# A minibinder across the helix and strand edge of a NADAR family protein

This site posed two chemical problems side by side. One part was a helical surface, where greasy methionines lay among charged lysines. The other was the edge of a β-strand, whose backbone needed hydrogen-bond partners at the right spacing. A binder had to satisfy both in a single pose.

The target was a NADAR family protein from Ignavibacteriota, possibly one domain of it: MSAYPITYQGKEYRTAEALFQSMRFHKYPDIQELIREQLSPMGAKMKARKNREKLNRGEKWDEAQEDIPWMKECLELKFDQHPMLKKKLIDTGDAEIIEDCTTHDKESARFWGAVKKEGQWVGENKLGKLLMEIRDKLNKP

The starting design was a 78-residue minibinder: QELSDDQLIELYNRIYPILLRRARKTGDGADELVTDDDGNRVLVLRNPVPAASLAAYISEFDVSPEDLAEIRRLIAAA

Predicted structure:
């Protein structure tokens, strides 16, 4: 989300977006490096988009099955490596967490997030759900 | 002169930290803890540098309407 660097397998990723997009290209180390080199999350996403034919999965269900575990690992690494962010997550208590995608409401945005329509949040909010899951794990004795 | 895909990516890479610093100083796009109508607490995660603010900043470089439209397509496709 923001620019909190993450170290993974001995390499530093400037953003969680860069790490997530790189994980999707695990069969293509040269493409992973191109994504890692991008200085912004939008740049990392655009570089990954430019190379999406290498993934060649064709179906959104298959993408969702692989992307959720990758995103979960990315988020867990982020909180393990940034204790102040971990504390902020724990301090949210039992609040519902929603990734607001109103400014870019499109189909892929409603998978990870939600939009507020007529007083209701519409979308799968998978990012918010992963964050609440991680928060619950951190709060378990 | 047309911007290549790699030049557009480089432009976004250069302006992103500028816009992030601006948003942090102004509080724009900050996460918000709200109470809904039923009294439940909801943490709303926001993007401090949405695609629209990137596109608006890029337009200050006197890019053509065609290039701006292409930038917007690339942002939307990402």
């Amino acid at each position: 989300m923001s620019a909190y660097p993450i170290t993974y397998q001995g390499k530093e990723y400037r953003t969680a977006e860069a790490l997530f997009q790189s994980m999707r290209f695990h069969k293509y180390p040269d493409i992973q490096e191109l994504i890692r080199e991008q200085l912004s999350p939008m740049g990392a996403k655009m570089k990954a988009r430019k190379n999406r034919e290498k993934l060649n999965r064709g179906e959104k269900w298959d993408e969702a099955q692989e992307d959720i575990p990758w995103m979960k690992e990315c988020l867990e690494l982020k909180f393990d490596q940034h204790p102040m962010l971990k504390k902020k997550l724990i301090d949210t208590g039992d609040a519902e967490i929603i990734e607001d995608c109103t400014t870019h409401d499109k189909e892929s945005a409603r998978f990870w997030g939600a939009v507020k329509k007529e007083g209701q949040w519409v979308g799968e909010n998978k990012l918010g759900k992963l964050l609440m899951e991680i928060r619950d794990k951190l709060n378990k004795p | 002169q047309e911007l290549s895909d790699d030049q557009l990516i480089e432009l976004y890479n250069r302006i992103y930290p500028i816009l992030l610093r601006r948003a942090r100083k102004t509080g724009d796009g900050a996460d918000e803890l709200v109470t809904d109508d039923d009294g439940n607490r909801v943490l709303v995660l926001r993007n401090p540098v949405p695609a629209a603010s990137l596109a608006a900043y890029i337009s200050e470089f006197d890019v053509s309407p065609e290039d701006l439209a292409e930038i917007r397509r690339l942002i939307a496709a990402a």

All structures and changes in binding described here were predicted, and none was measured.

Binder helix 1 lay along target residues Q38 to K50, while binder strand 2 paired with target E96, I98 and D100. Each mutant was built on the reference, meaning the best design up to that point, and compared with it. Changes always refer to binder residues.

## Strand 2 and the helical face

L20V+L43A was predicted to bind more weakly than the starting design. In strand 2, alanine kept the backbone hydrogen bonds to target E96 and I98 and still touched T92 and I97, though a methyl group probably covered them less well than leucine. Binder D31 gained a salt bridge to target K88. Position 20, in helix 1, had no lasting target contact, but could have mattered through the fold.

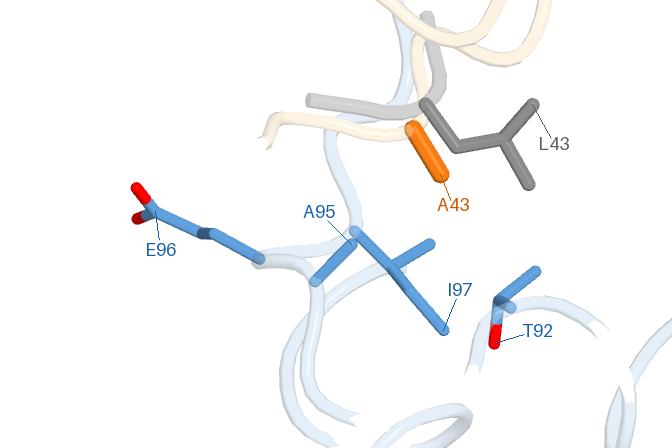
L43A near target T92, E96 and I97, with the old side chain gray, the new one orange and target residues blue. These views use one predicted model apiece and draw its polar contacts as dashes; only those that persist from model to model count as bonds in the text.

L43F+L45S was expected to hurt, and no reliable complex was obtained. Both strand 2 leucines had rested against target I97, with L45 also covering I98. A small, polar serine may have left that hydrophobic surface bare, although the larger ring at 43 could not be excluded as a cause.

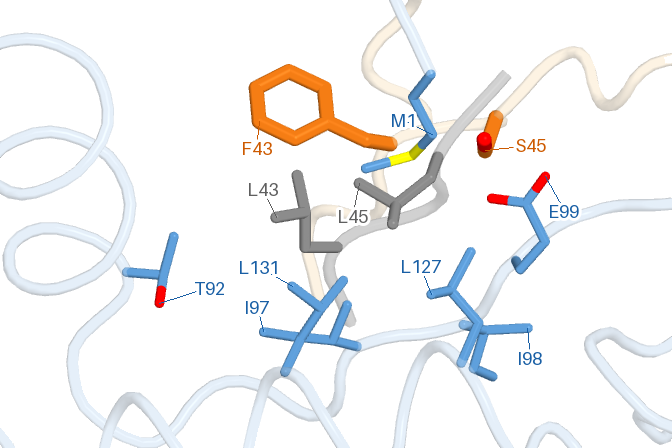
L43F+L45S laid onto the reference pose, near target T92, I97 and I98.

R24S+L45I was predicted to impair binding. Isoleucine preserved the backbone bonds to target I98 and D100, but its packing moved from I97 and I98 to I97 and E99, suggesting that side-chain shape mattered here. Loop residue 24 lost a faint contact with target S2, and binder A51 gained a backbone hydrogen bond to target H104.

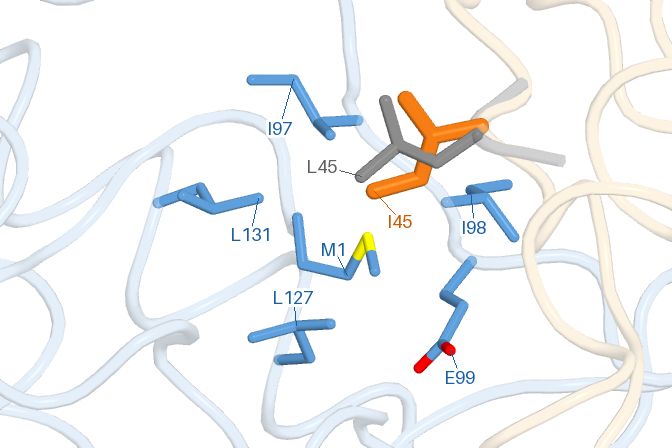
L45I beside target I97, I98 and E99.

Y16F+R41Y was predicted to bind much more weakly. In helix 1, Y16 had lain against target S40 and P41. In strand 2, R41 had paired with target D94 by charge, touched A95 and bonded to the backbone of E96. The mutant removed both a hydroxyl and a positive charge, and without a dependable pose their effects could not be separated.

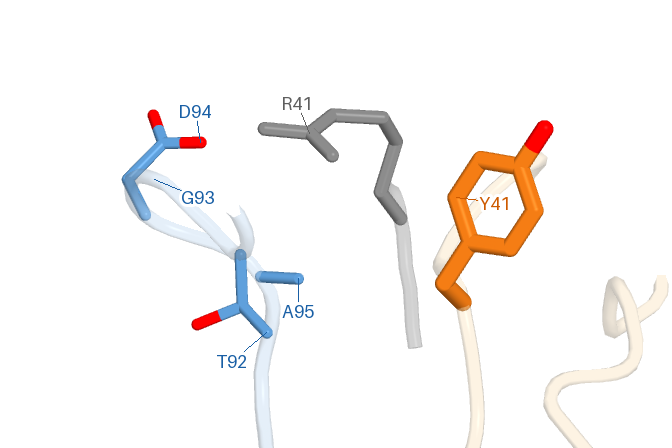
R41Y superposed on the reference pose, near target D94 and A95.

N13A+R24K was expected to hurt. The asparagine in helix 1 had hydrogen-bonded to target Q38 and S40 and to the backbone of L39 and S40. Alanine retained only the packing against L39, and binder I9 lost touch with target G43. Because R24 had only grazed the target, a contact that lysine did not keep, the missing amide was the likelier explanation.

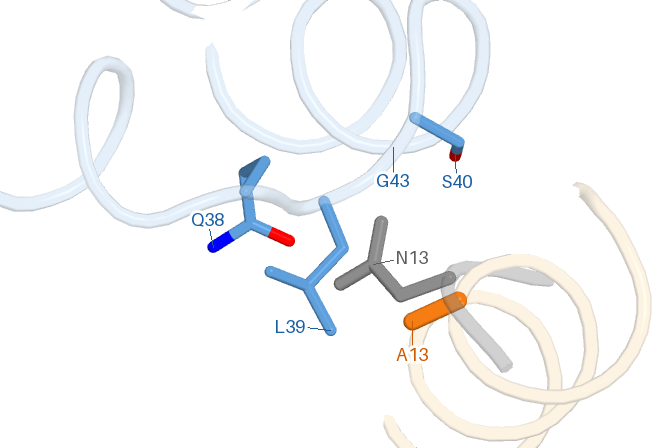
N13A beside target Q38, L39, S40 and G43.

N13S+L45A was predicted to impair binding severely, and its placement on the target was uncertain. Serine was probably too short to reproduce the asparagine's hydrogen bonds, while alanine offered little to target I97 and I98. The helix and strand contacts may thus have weakened together.

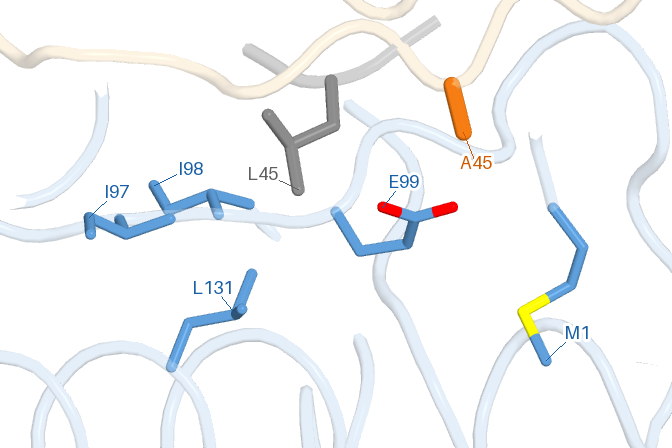
L45A near target I97, I98 and E99.

Weaker binding was predicted for R24L+L45F, which also lacked a trustworthy pose. Phenylalanine kept position 45 hydrophobic, but its rigid ring may have fitted poorly against target I97 and I98. A leucine in the loop at 24, previously almost clear of the target, could also have contributed.

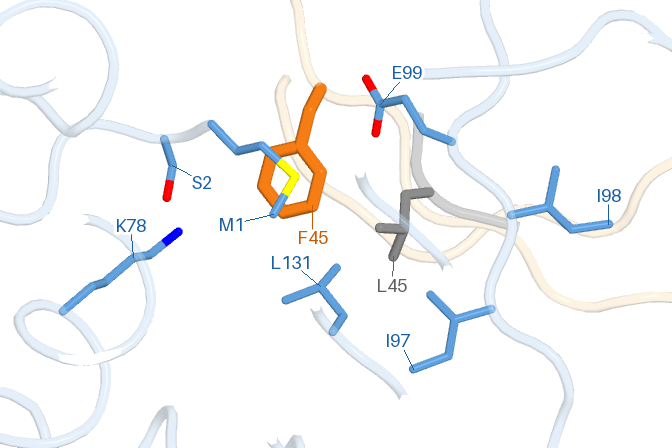
L45F laid onto the reference pose, near target I97, I98 and E99.

R41E+L54Q was expected to hurt greatly, and the binder found no well-defined position. Glutamate reversed the charge facing target D94, while glutamine made polar the helix 2 residue that had covered target M42. Either change might have been responsible.

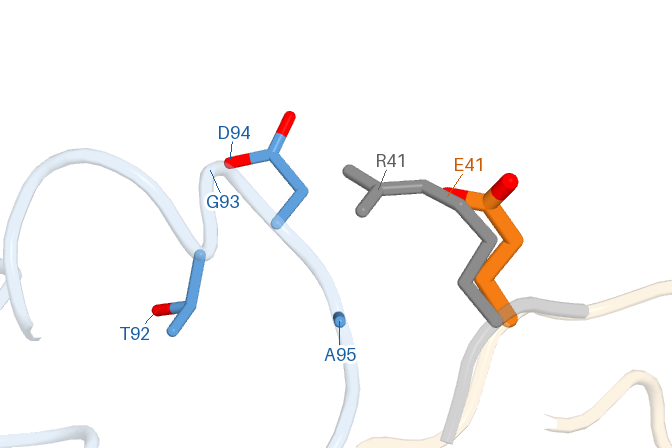
R41E near target T92, D94 and A95.

N13L+L45Y was predicted to bind far more weakly. No credible complex emerged, so only the old contacts offered a guide. Leucine resembled asparagine in size but had no side-chain hydrogen bonds to offer target Q38 to S40, and tyrosine put a bulky ring where L45 had fitted against the target strand.

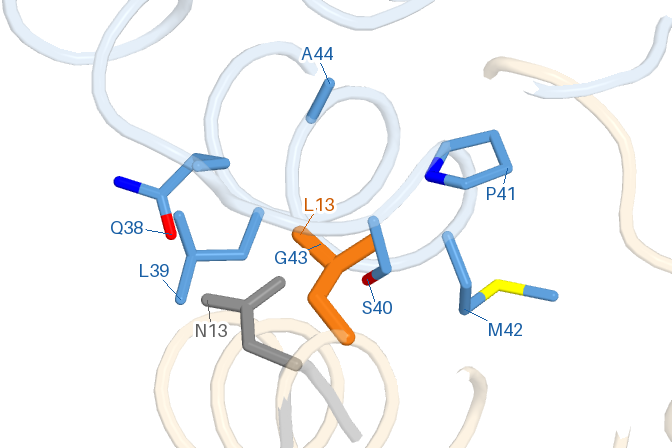
N13L superposed on the reference pose, near target Q38, L39 and S40.

## The strand edge near target T92 and D94

R41E+L43Y was predicted to impair binding. The pose shifted, although both positions kept their backbone pairing. E41 lost the contacts with target D94 and A95, and Y43 touched T92 but no longer I97. These side-chain losses, or the shift itself, apparently outweighed a new salt bridge from binder D31 to target K88.

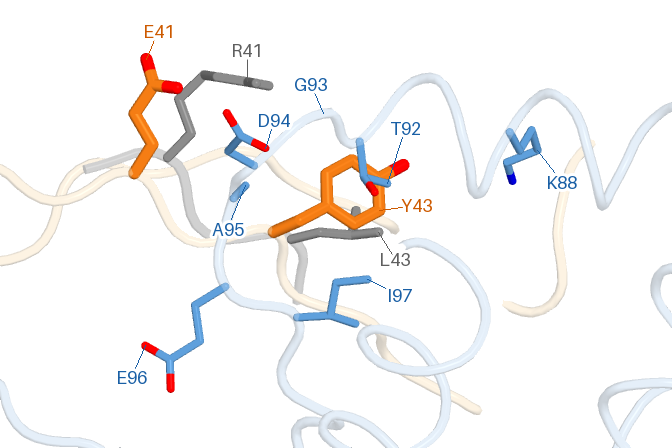
R41E+L43Y near target K88, T92, D94 and I97.

L43V+L74V was expected to hurt. The shorter valine reached target T92 but not I97, with the backbone bonds intact. Binder V42 picked up target E96, while binder D6 lost its salt bridge to target K47. As with alanine, reduced bulk at 43 was a plausible cause, though the change in helix 3, away from the target, might have loosened the fold.

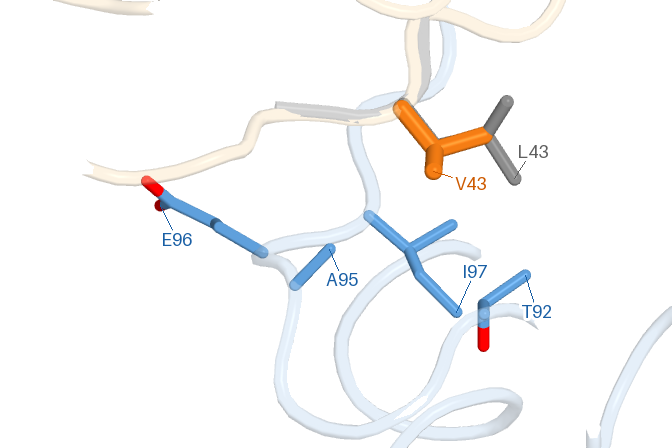
L43V beside target T92, E96 and I97.

R41D+A77V was predicted to leave binding about unchanged, so the starting design remained the reference. Aspartate gave up the salt bridge to target D94 but kept the packing on A95 and the backbone bond to E96. Position 77, in helix 3, stayed off the target. The salt bridge therefore seemed dispensable, and charge reversal alone was an unconvincing explanation for the R41E mutants.

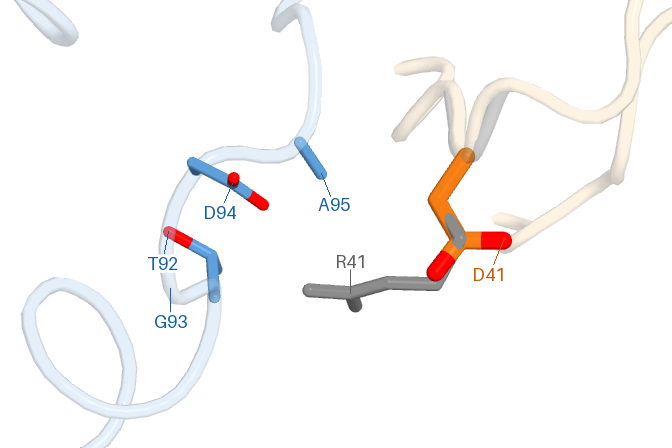
R41D near target D94 and A95.

D5E+L43F was predicted to bind more tightly and became the reference. In helix 1, the longer glutamate packed against target K50, which aspartate had only brushed. F43 kept the backbone pairing and lay against target T92, though not I97 in this model. Binder D31 again paired with target K88, as it had in mutants predicted to be weaker. Neither change could be credited alone, but the tolerance of phenylalanine pointed to serine as the problem in L43F+L45S.

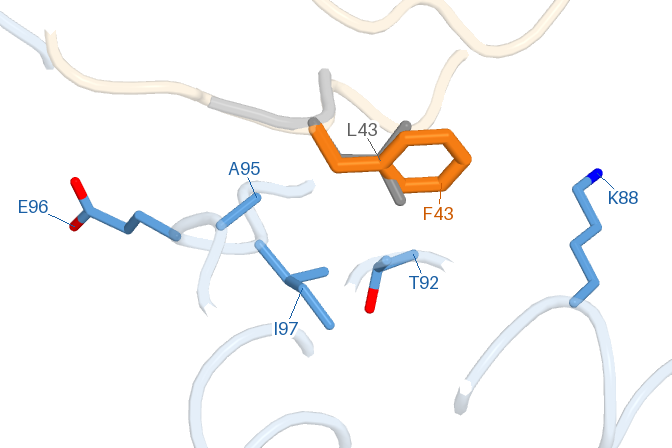
L43F near target K88, T92 and I97.

## The loops and neighbouring contacts

P50Q+A56E was expected to help and was carried forward. In the loop after strand 2, P50 had touched target T103. Glutamine instead hydrogen-bonded to target K45 and packed on H104, which E56 in helix 2 also reached.

The pose shifted as well. Binder N47 met target E99, and binder V49 packed on target P41 and made a backbone hydrogen bond to K45. Binder D6, R41 and A76 lost contacts with target K47, A95 and K106, respectively. Replacing a rigid proline may have let the loop settle closer, although E56 could have shared in the effect.

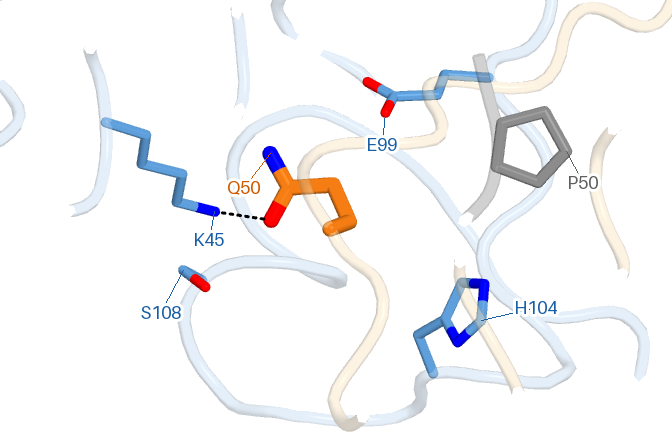
P50Q near target K45 and H104, with the old binder laid onto the new pose.

N13R+R41Y was predicted to impair binding severely, with no convincing pose. In this reference, the only steady contact of R41 was its backbone bond to target E96, whereas N13 retained its hydrogen bonds to target Q38, L39 and S40. A long arginine probably could not reproduce that close fit, though tyrosine at 41 had also appeared in an earlier mutant with a large predicted loss.

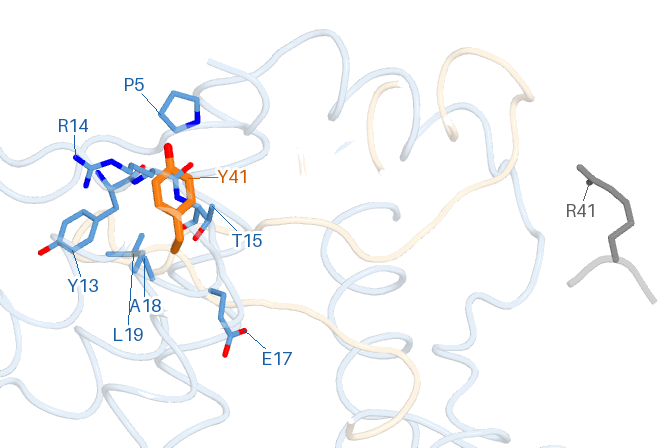
R41Y laid onto the reference pose, with target Y13, R14, T15 and E17 drawn.

A23G+F61Y was predicted to improve binding and replaced the reference. Neither loop position had a lasting target contact before or after, and the only gain was renewed packing of binder R41 on target A95. The contacts did not explain the result, which may have reflected the binder's own conformation.

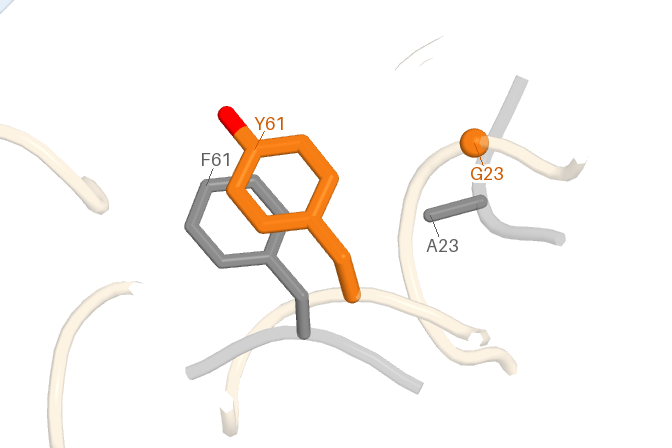
A23G+F61Y, with no target residue close enough to be drawn.

L33F+F43Y was expected to make little difference and was not retained. In strand 1, F33 packed on target T92 and A95, where leucine had only skimmed A95. Y43 matched the contacts of F43, which in this reference included both target T92 and I97. Binder R41 lost its salt bridge to target D94, possibly offsetting the extra packing.

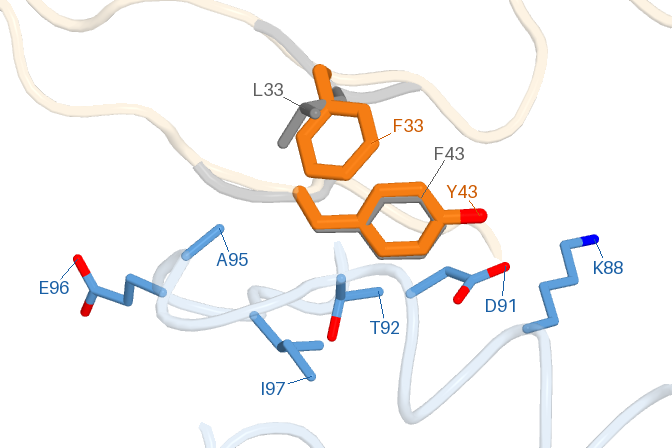
L33F+F43Y near target T92, A95 and I97.

## What this target wants from a binder

The best design carried D5E+A23G+L43F+P50Q+A56E+F61Y and was predicted to bind much more tightly than the start, in a confidently modelled complex.

Its sequence was: QELSEDQLIELYNRIYPILLRRGRKTGDGADELVTDDDGNRVFVLRNPVQAASLAEYISEYDVSPEDLAEIRRLIAAA

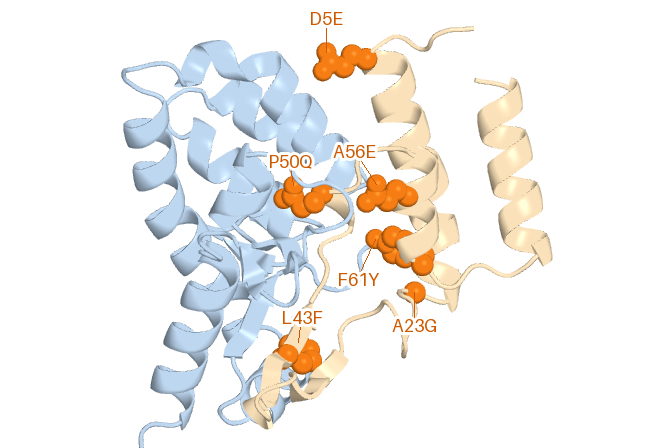
The whole final complex, with the target pale blue, the binder pale orange and side chains that differ from the start as orange spheres.

On the helical face, the predictions favored asparagine at binder position 13, hydrogen-bonded to target Q38 to S40. Binder L8, I9, Y12, Y16 and Y57 supplied packing around target P41, M42 and M46, while acidic residues at 5 and 6 met target K50. In the adjoining region, binder V49 and Q50 engaged target K45, and E56 ended up hydrogen-bonded to target T103.

Along the strand, they favored backbone pairing from binder positions 41, 43 and 45 to target E96, I98 and D100, with leucine at 45 and a large side chain at 43, either leucine or an aromatic ring. A positive charge at 41 appeared optional.

The predictions argued against replacing N13 or L45, shrinking position 43, or placing tyrosine or glutamate at 41. Since every mutant carried two changes, these preferences were inferences from recurring patterns, and no single change was tested in isolation.